The binder covers a mostly helical surface of a Fis family transcriptional regulator from Burkholderiaceae, where hydrophobic patches lie among polar and charged side chains.

Target sequence: MPKSKPSKPIRSVAKAARHKKVLYLPLDRDSVAQVALQARMALEVARACRGDAPALRCLAQAVALTGLIAAAGHGEIEEETLCAAEAAFSGVLASGSLSGWGLDARELAAATDVINEHDRQLRETRLDVVVRAFEQIERRLGPGLTLAELFALRDKRASRK

The starting design, a 63-residue minibinder: MELFKKLEEAMKEDDDEEAIELFRLLMLEIFANPEKFGIDSEEAKIFEKGWFRFYLYILRRNL

Backbone model:
Amino acid sequence: MPKSKPSKPIRSVAKAARHKKVLYLPLDRDSVAQVALQARMALEVARACRGDAPALRCLAQAVALTGLIAAAGHGEIEEETLCAAEAAFSGVLASGSLSGWGLDARELAAATDVINEHDRQLRETRLDVVVRAFEQIERRLGPGLTLAELFALRDKRASRK
Amino acid sequence: MELFKKLEEAMKEDDDEEAIELFRLLMLEIFANPEKFGIDSEEAKIFEKGWFRFYLYILRRNL
Repeated sequence: MPKSKPSKPIRSVAKAARHKKVLYLPLDRDSVAQVALQARMALEVARACRGDAPALRCLAQAVALTGLIAAAGHGEIEEETLCAAEAAFSGVLASGSLSGWGLDARELAAATDVINEHDRQLRETRLDVVVRAFEQIERRLGPGLTLAELFALRDKRASRK
Repeated sequence: MELFKKLEEAMKEDDDEEAIELFRLLMLEIFANPEKFGIDSEEAKIFEKGWFRFYLYILRRNL
């Protein structure tokens, strides 16, 4: 039997919904809570300093989304804090090792601040803004996006491509 | 690990509900036993795709 196609890209679903009032409202509370739970669990894994690359890459994606939403004008986080979190993830994952030498306390504090901001953004930011940010990552998922490429998406010149 | 393979298979079959359930179970297992999940680039890629599919699912159900 032929397999079903992969899940539709967000841009296709958003295009079908472009006239809906839902695009001007934030995500519902249950959806925000589900994302928050997974992000907080990943952060607690990183806090344990046990070098779990899977959880750190998920956090890095959340940080990238936070930055993209902030760049769209919906951020309440200091640029310095966002850059600190990005540098922390880039440094650790570029080494190729997470064996108990993940993020230090200052790096974890910055990551925590960014995850707190992401939660606020999801509760307060119009869905169309969030979808547009997610689409920017989705379009680049091809042969494997480096963290440098991921975090560069929020640069206006990078985003024009 | 067997859960990463199951997650990968669920995503290939486009079984979103199974993939999301497996992603949540994997996150719980990693959270509970972080020392058992070392750095394996293939498992990390699968889990990252699982996170992405989970997020996509959340967004789609709000549209």

All structures and outcomes here are computed rather than measured, with binding changes reflecting how a structure prediction model rates each variant's interface. Edits always name binder residues. Each design is compared with the working design, the best so far, which changes only when a variant beats it.

May I ask whether F31->L/I39->T/I58->R binds the target less or more avidly than the starting design? Much less avidly, the model predicts. Binder L31 keeps its contacts with target M41, E44 and V45, and R58 adds a salt bridge to target D30. In the binder's loop, however, T39 gives up the isoleucine's hold on target A53, S97 and L98. That lost packing may outweigh the new charge pair.

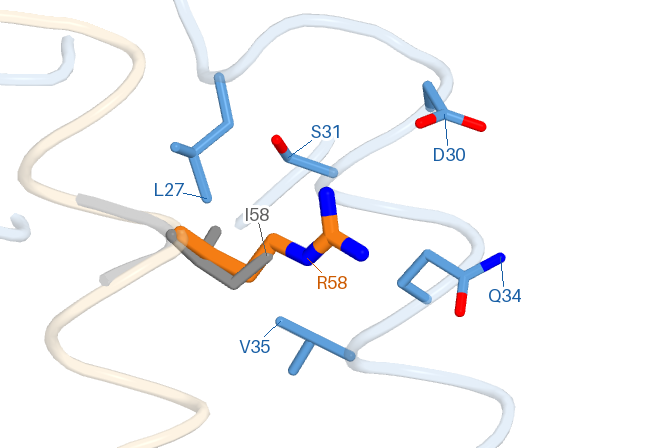
I58->R beside target D30, S31, Q34 and V35, with the old side chain gray, the new one orange and target residues blue. Each close-up shows one of several predicted models, with close polar atoms joined by dashes; the text follows the consensus of the predictions, so the two can differ.

What would you expect from E13->S/I30->D? Expect weaker binding. Position 13 has no lasting target contact in either form. Binder I30, in helix 2, rests against target V45 and D52. Aspartate loses that packing and brings a negative charge close to D52, making repulsion a likely cause.

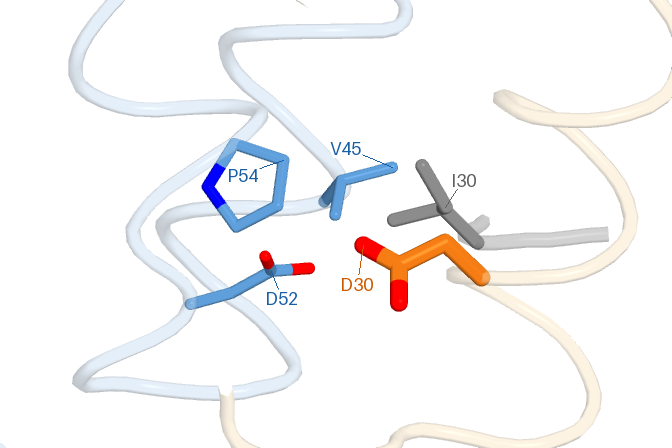
I30->D with target V45, D52 and P54.

Can you tell me whether D14->E/F23->Y/L56->M improves or worsens binding? It worsens predicted binding greatly. Binder position 14 goes from grazing the target's N-terminus to no stable contact, and Y23 meets target Q38 as the phenylalanine does. In helix 3, M56 keeps target F134 but loses I10. These modest changes do not readily explain so large a drop.

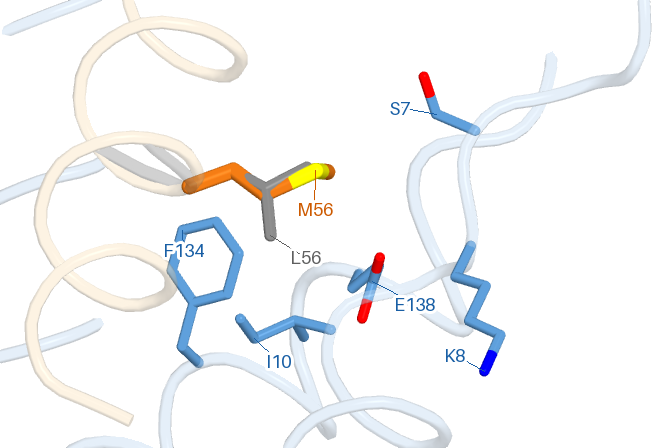
L56->M with target I10, F134 and E138.

Does I39->L/K49->R/F52->R strengthen binding? No, modelled binding gets much weaker. Binder L39 trades target A53, S97 and L98 for W101, while position 49 stays off the target. Binder R52 remains against target F134 and L141, adding a hydrogen bond to Q61 and a salt bridge to E138. Those look favorable, so the rearranged loop contact may be the cost, though nothing isolates it.

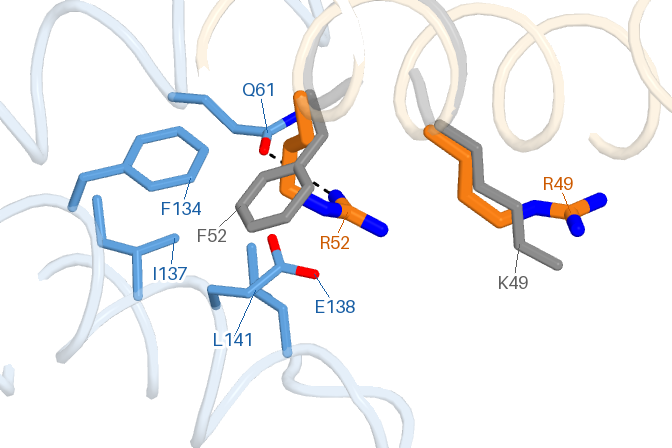
F52->R and K49->R with target Q61, F134, E138 and L141.

Would A44->Q/Y55->I bind less or more avidly than the working design? Far less avidly, by prediction, and the model cannot place the binder reliably. In the working design, little A44 fits against target A53 and P54, while Y55 lies on target V35, L65 and F134 and hydrogen-bonds to H118. Glutamine may crowd the first site, or isoleucine may underfill the second.

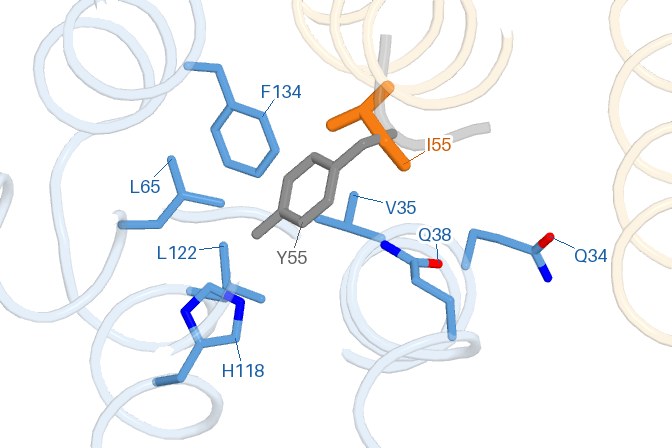
Y55->I with target V35, L65, H118 and F134.

What would you expect if L59->I/L63->F were applied? Expect much weaker binding. Binder I59 keeps target F134 but exchanges I10 and L27 for L127. The terminal L63 nestles among target I10, V13, A14, A17, L23, L127 and V131, with a backbone hydrogen bond to K20; phenylalanine reaches only V22, L23 and L127. Both edits stay hydrophobic, which suggests that shape matters here.

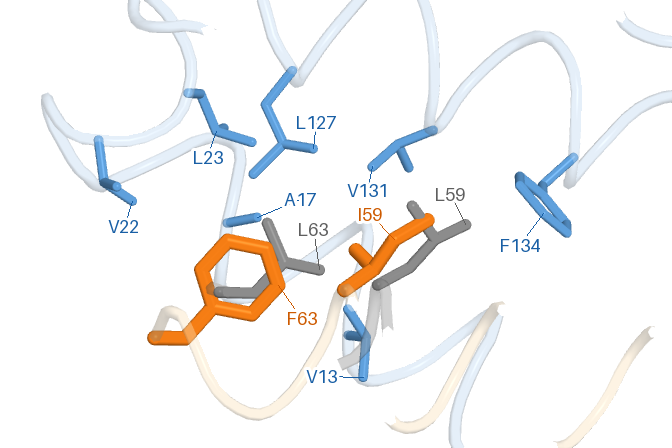
L63->F and L59->I with target V22, L23, L127, V131 and F134.

Does I30->F/L59->M improve or worsen binding? It worsens it sharply in the prediction, leaving no trustworthy placement of the binder. The edits replace branched side chains that meet target V45 and D52 (binder I30) and target I10, L27 and F134 (binder L59). A bulky ring or a flexible methionine may fit poorly, but the new contacts are unknown.

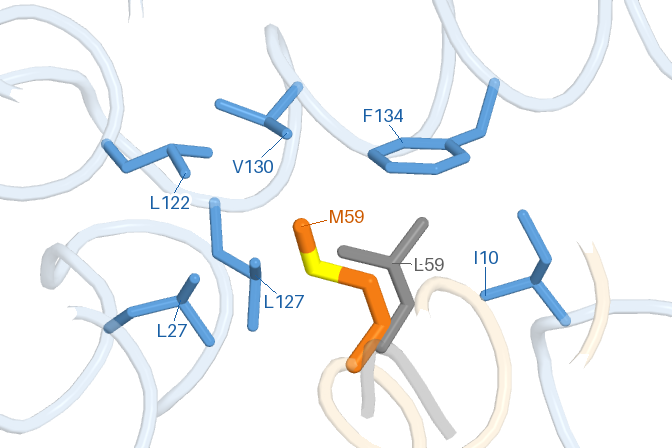
L59->M with target I10, L27 and F134.

Does M27->L/F31->L/L63->F strengthen the binder's hold? No, computed binding gets far weaker. In helix 2, binder L27 loses target A42 and binder L31 loses target M41. Binder F63 touches target H19, L23, L127 and V131 but drops the hydrogen bond to K20 and several neighbors. Thinner packing in both regions could account for the result.

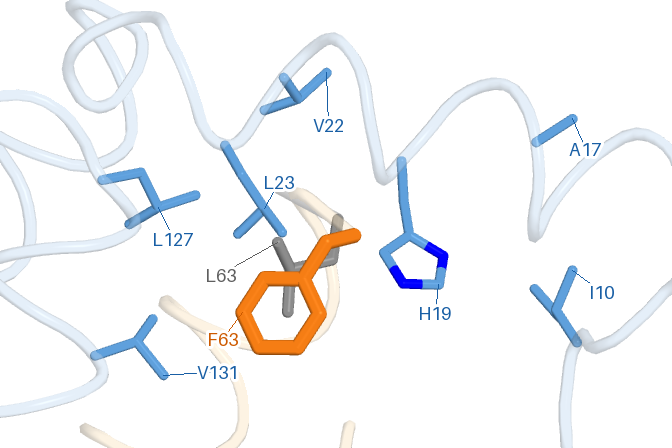
L63->F with target H19, L23, L127 and V131.

May I ask whether F54->L/L63->F binds less or more avidly? Much less avidly, as modelled, with the binder's position too uncertain to read contacts from. The edits remove the helix 3 ring that covers target Q34, V35 and Q38 and enlarge the terminal leucine. Every design so far with F63 fares badly, though always with other edits alongside.

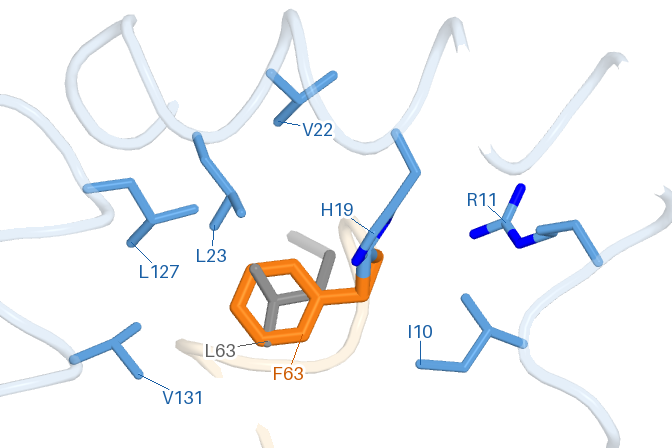
L63->F with target H19, V22, L23, L127 and V131.

What would you expect of F52->L/L63->A? Expect weaker binding. Binder L52 retains target F134 and L141 and swaps E138 for Q61. Binder A63 only brushes the area around target L23 and L127, and binder L56 and L59 both lose target I10. Alanine probably offers too little surface to secure this end of the binder.

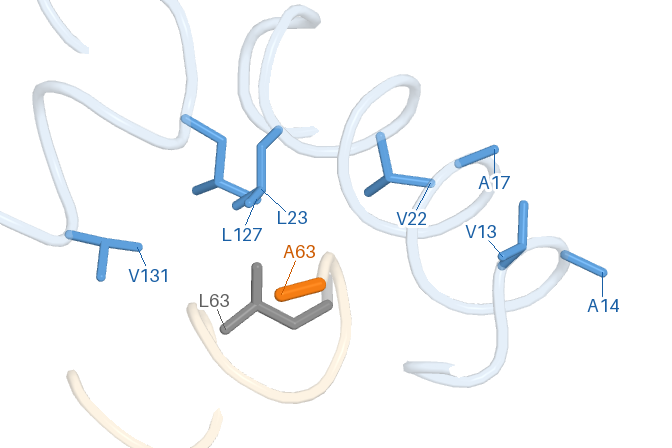
L63->A with target V22, L23, L127 and V131.

Can you tell me whether F37->M/R61->I improves or worsens binding? Neither; the prediction looks neutral, and the edits are not kept. Loop position 37 only skims target D52 with either side chain. Binder I61 gives up the arginine's salt bridge to target D30 and just grazes S31. That charge pair seems dispensable, perhaps because water competes well for exposed charges.

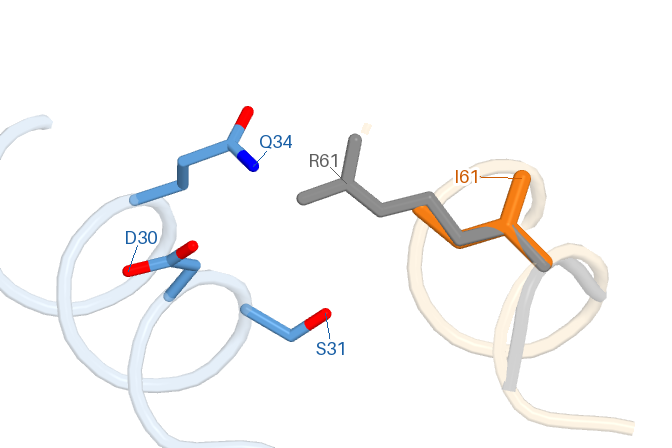
R61->I with target D30, S31 and Q34.

Does R53->K/F54->Y strengthen binding? No, predicted binding falls steeply. Binder K53 loses the arginine's hydrogen bond to target S7. Binder Y54 hardly reaches target Q34, where phenylalanine covers Q34, V35 and Q38, and helix 2 loses contacts with target Q34, M41 and A42. The extra hydroxyl may be hard to accommodate, unsettling nearby packing.

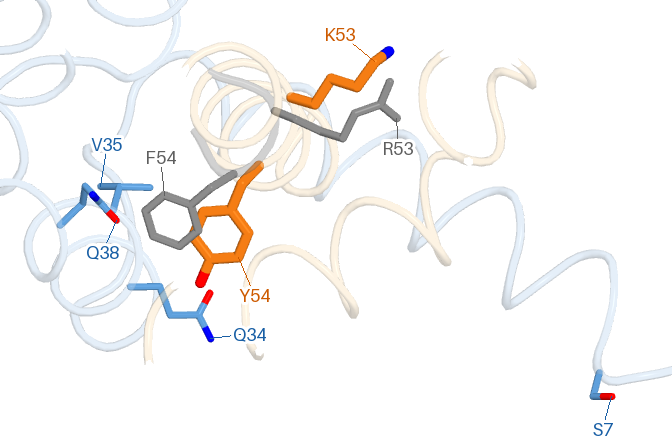
F54->Y and R53->K with target S7, Q34, V35 and Q38.

Would F23->N/I30->V/F31->Y bind less or more avidly? Far less avidly, the model suggests. Binder Y31 keeps target M41, E44 and V45, but the smaller N23 and V30 make only glancing contact with target Q38 and V45, respectively. Binder R24 also loses its hydrogen bond to target Q34. Helix 2 seems to need more bulk to meet the target.

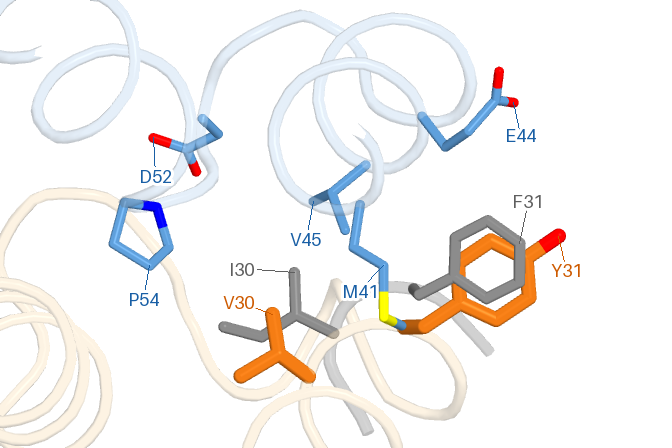
F31->Y and I30->V with target M41, E44, V45 and P54.

What would you expect from R24->K/E35->G? Expect stronger binding, so both edits enter the working design. Binder K24 preserves the hydrogen bond to target Q34. Binder E35 has no lasting contact, whereas G35 hydrogen-bonds through its backbone to target D52. Nearby, binder F37 gains a backbone-to-backbone bond with target A53 and settles against P54. Glycine's flexibility, or removing an acid near target D52, may let the loop lie closer.

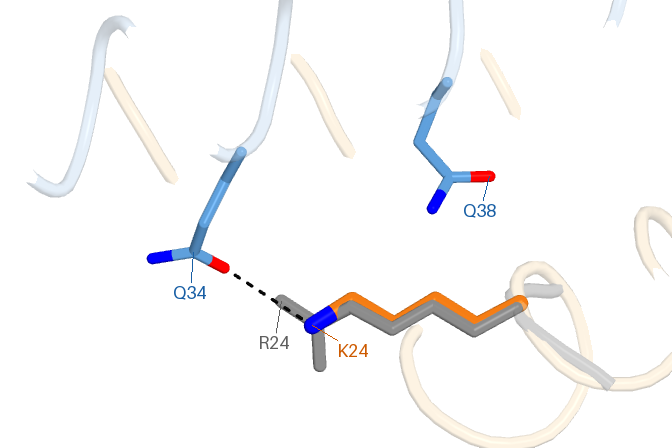
R24->K with target Q34 and Q38.

Can you tell me whether A44->S/F52->R/Y55->F improves or worsens binding? It improves predicted binding, and all three edits are carried forward. Binder S44 keeps target A53 and P54 and adds a hydrogen bond to R57. Binder R52 hydrogen-bonds to target Q61 while staying against F134 and L141. Binder F55 loses the bond to target H118 but adds L122 and V130 to its contacts with V35, L65 and F134, a hydrophobic setting that suits a plain ring. Since F52->R also appears in a much poorer design, its companions or the altered loop evidently matter.

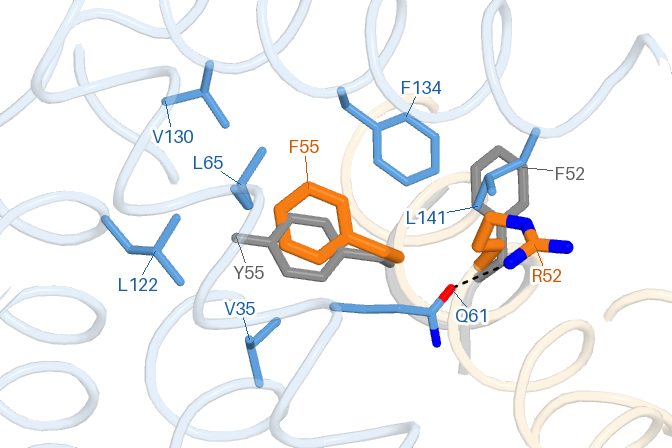
Y55->F and F52->R with target V35, Q61, L65, L122, V130, F134 and L141.

Does M27->Y/G38->A strengthen binding? No, modelled binding gets weaker. Binder Y27 keeps target Q38, M41 and A42 and adds a hydrogen bond to the Q38 backbone, while position 38 remains marginal. Yet binder L28 and F31 lose target M41, and binder F37 loses its backbone bond to target A53. The larger ring may displace its neighbors, or alanine may restrict the loop.

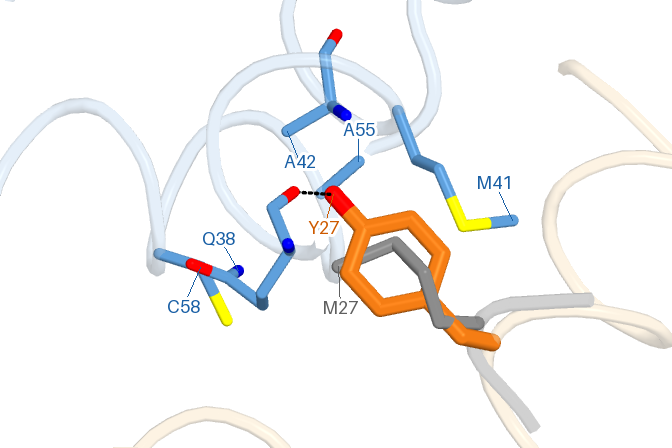
M27->Y with target Q38, M41 and A42.

May I ask whether F23->V/E48->V binds less or more avidly than the working design? Much less avidly, by prediction. Binder F23 touches target Q38 and C58, but valine scarcely reaches Q38. Binder E48 forms a salt bridge with target R57 and contacts Q61 and L147; valine retains only packing against R57. A new salt bridge from binder D40 to target R57 apparently cannot compensate.

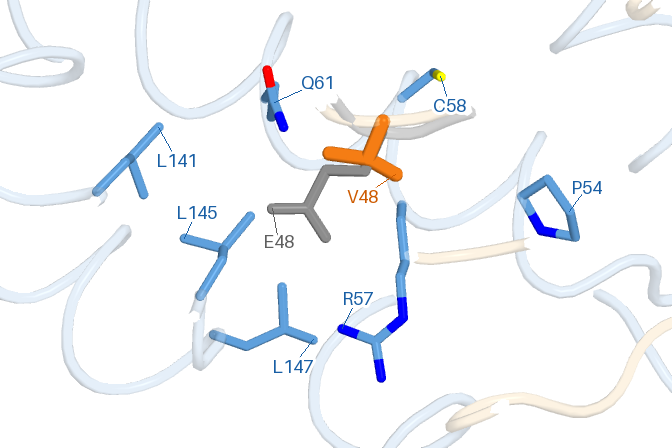
E48->V with target R57, Q61 and L147.

What would you expect if F47->L/R52->K/F54->N were applied? Expect far weaker binding. Binder L47 still meets target P54 and C58, but K52 loses target F134 and L141 and the hydrogen bond to Q61. Binder N54 offers a hydrogen bond to target Q38 in place of the ring's cover over Q34, V35 and Q38. The lost packing is a plausible cause.

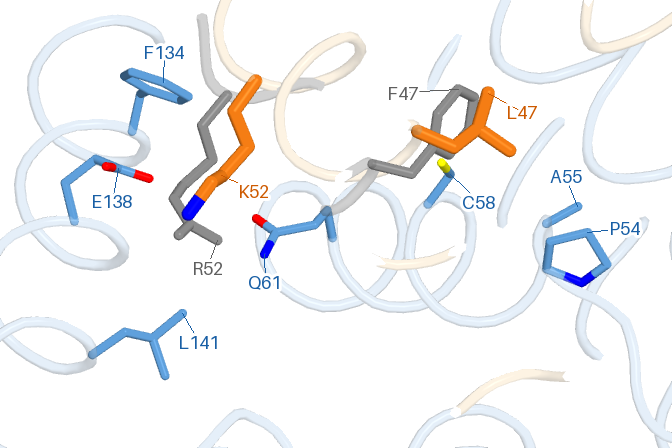
R52->K and F47->L with target P54, C58, Q61, F134 and L141.

The best design overall carries R24->K/E35->G/A44->S/F52->R/Y55->F. It is predicted to bind far better than the starting design, with a confidently modelled interface.

Final sequence: MELFKKLEEAMKEDDDEEAIELFKLLMLEIFANPGKFGIDSEESKIFEKGWRRFFLYILRRNL

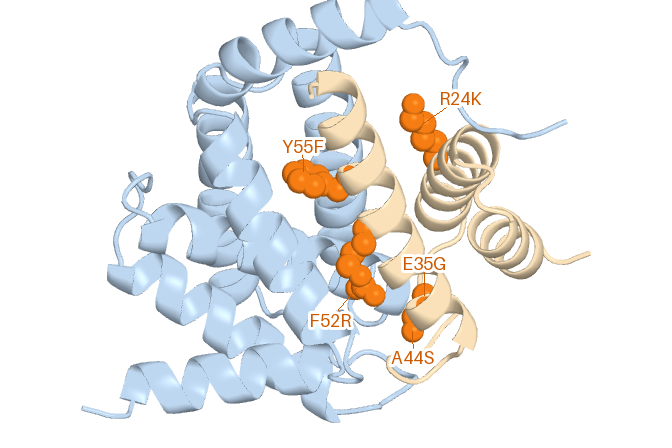
The final complex, with the target pale blue, the binder pale orange and the side chains that differ from the start as orange spheres.

The predictions favor broad, closely fitted packing from two binder helices, though the grouped edits leave each position's share uncertain. In helix 2, they favor F23, M27, I30 and F31 along target Q38, M41, A42 and V45, with K24 bonding to target Q34. In helix 3, binder F47 and W51 cover target C58, phenylalanine at 54 lies over target Q34, V35 and Q38, and phenylalanine at 55 meets target L65, L122, V130 and F134. Leucines at binder 56, 59 and 63 suit the patch around target L127, V131 and F134.

Polar groups are favored where they find a partner while preserving packing: a small serine at binder 44 and glutamate at 48 for target R57, and arginine at 52 for target Q61. In the loop, the predictions favor glycine at 35 and isoleucine at 39, with the backbone close to target D52 and A53. They argue against an acid at binder 30, against shrinking the large contact residues, and against assuming that a similar hydrophobic side chain will fit. A new hydrogen bond or salt bridge does not appear to repay lost packing.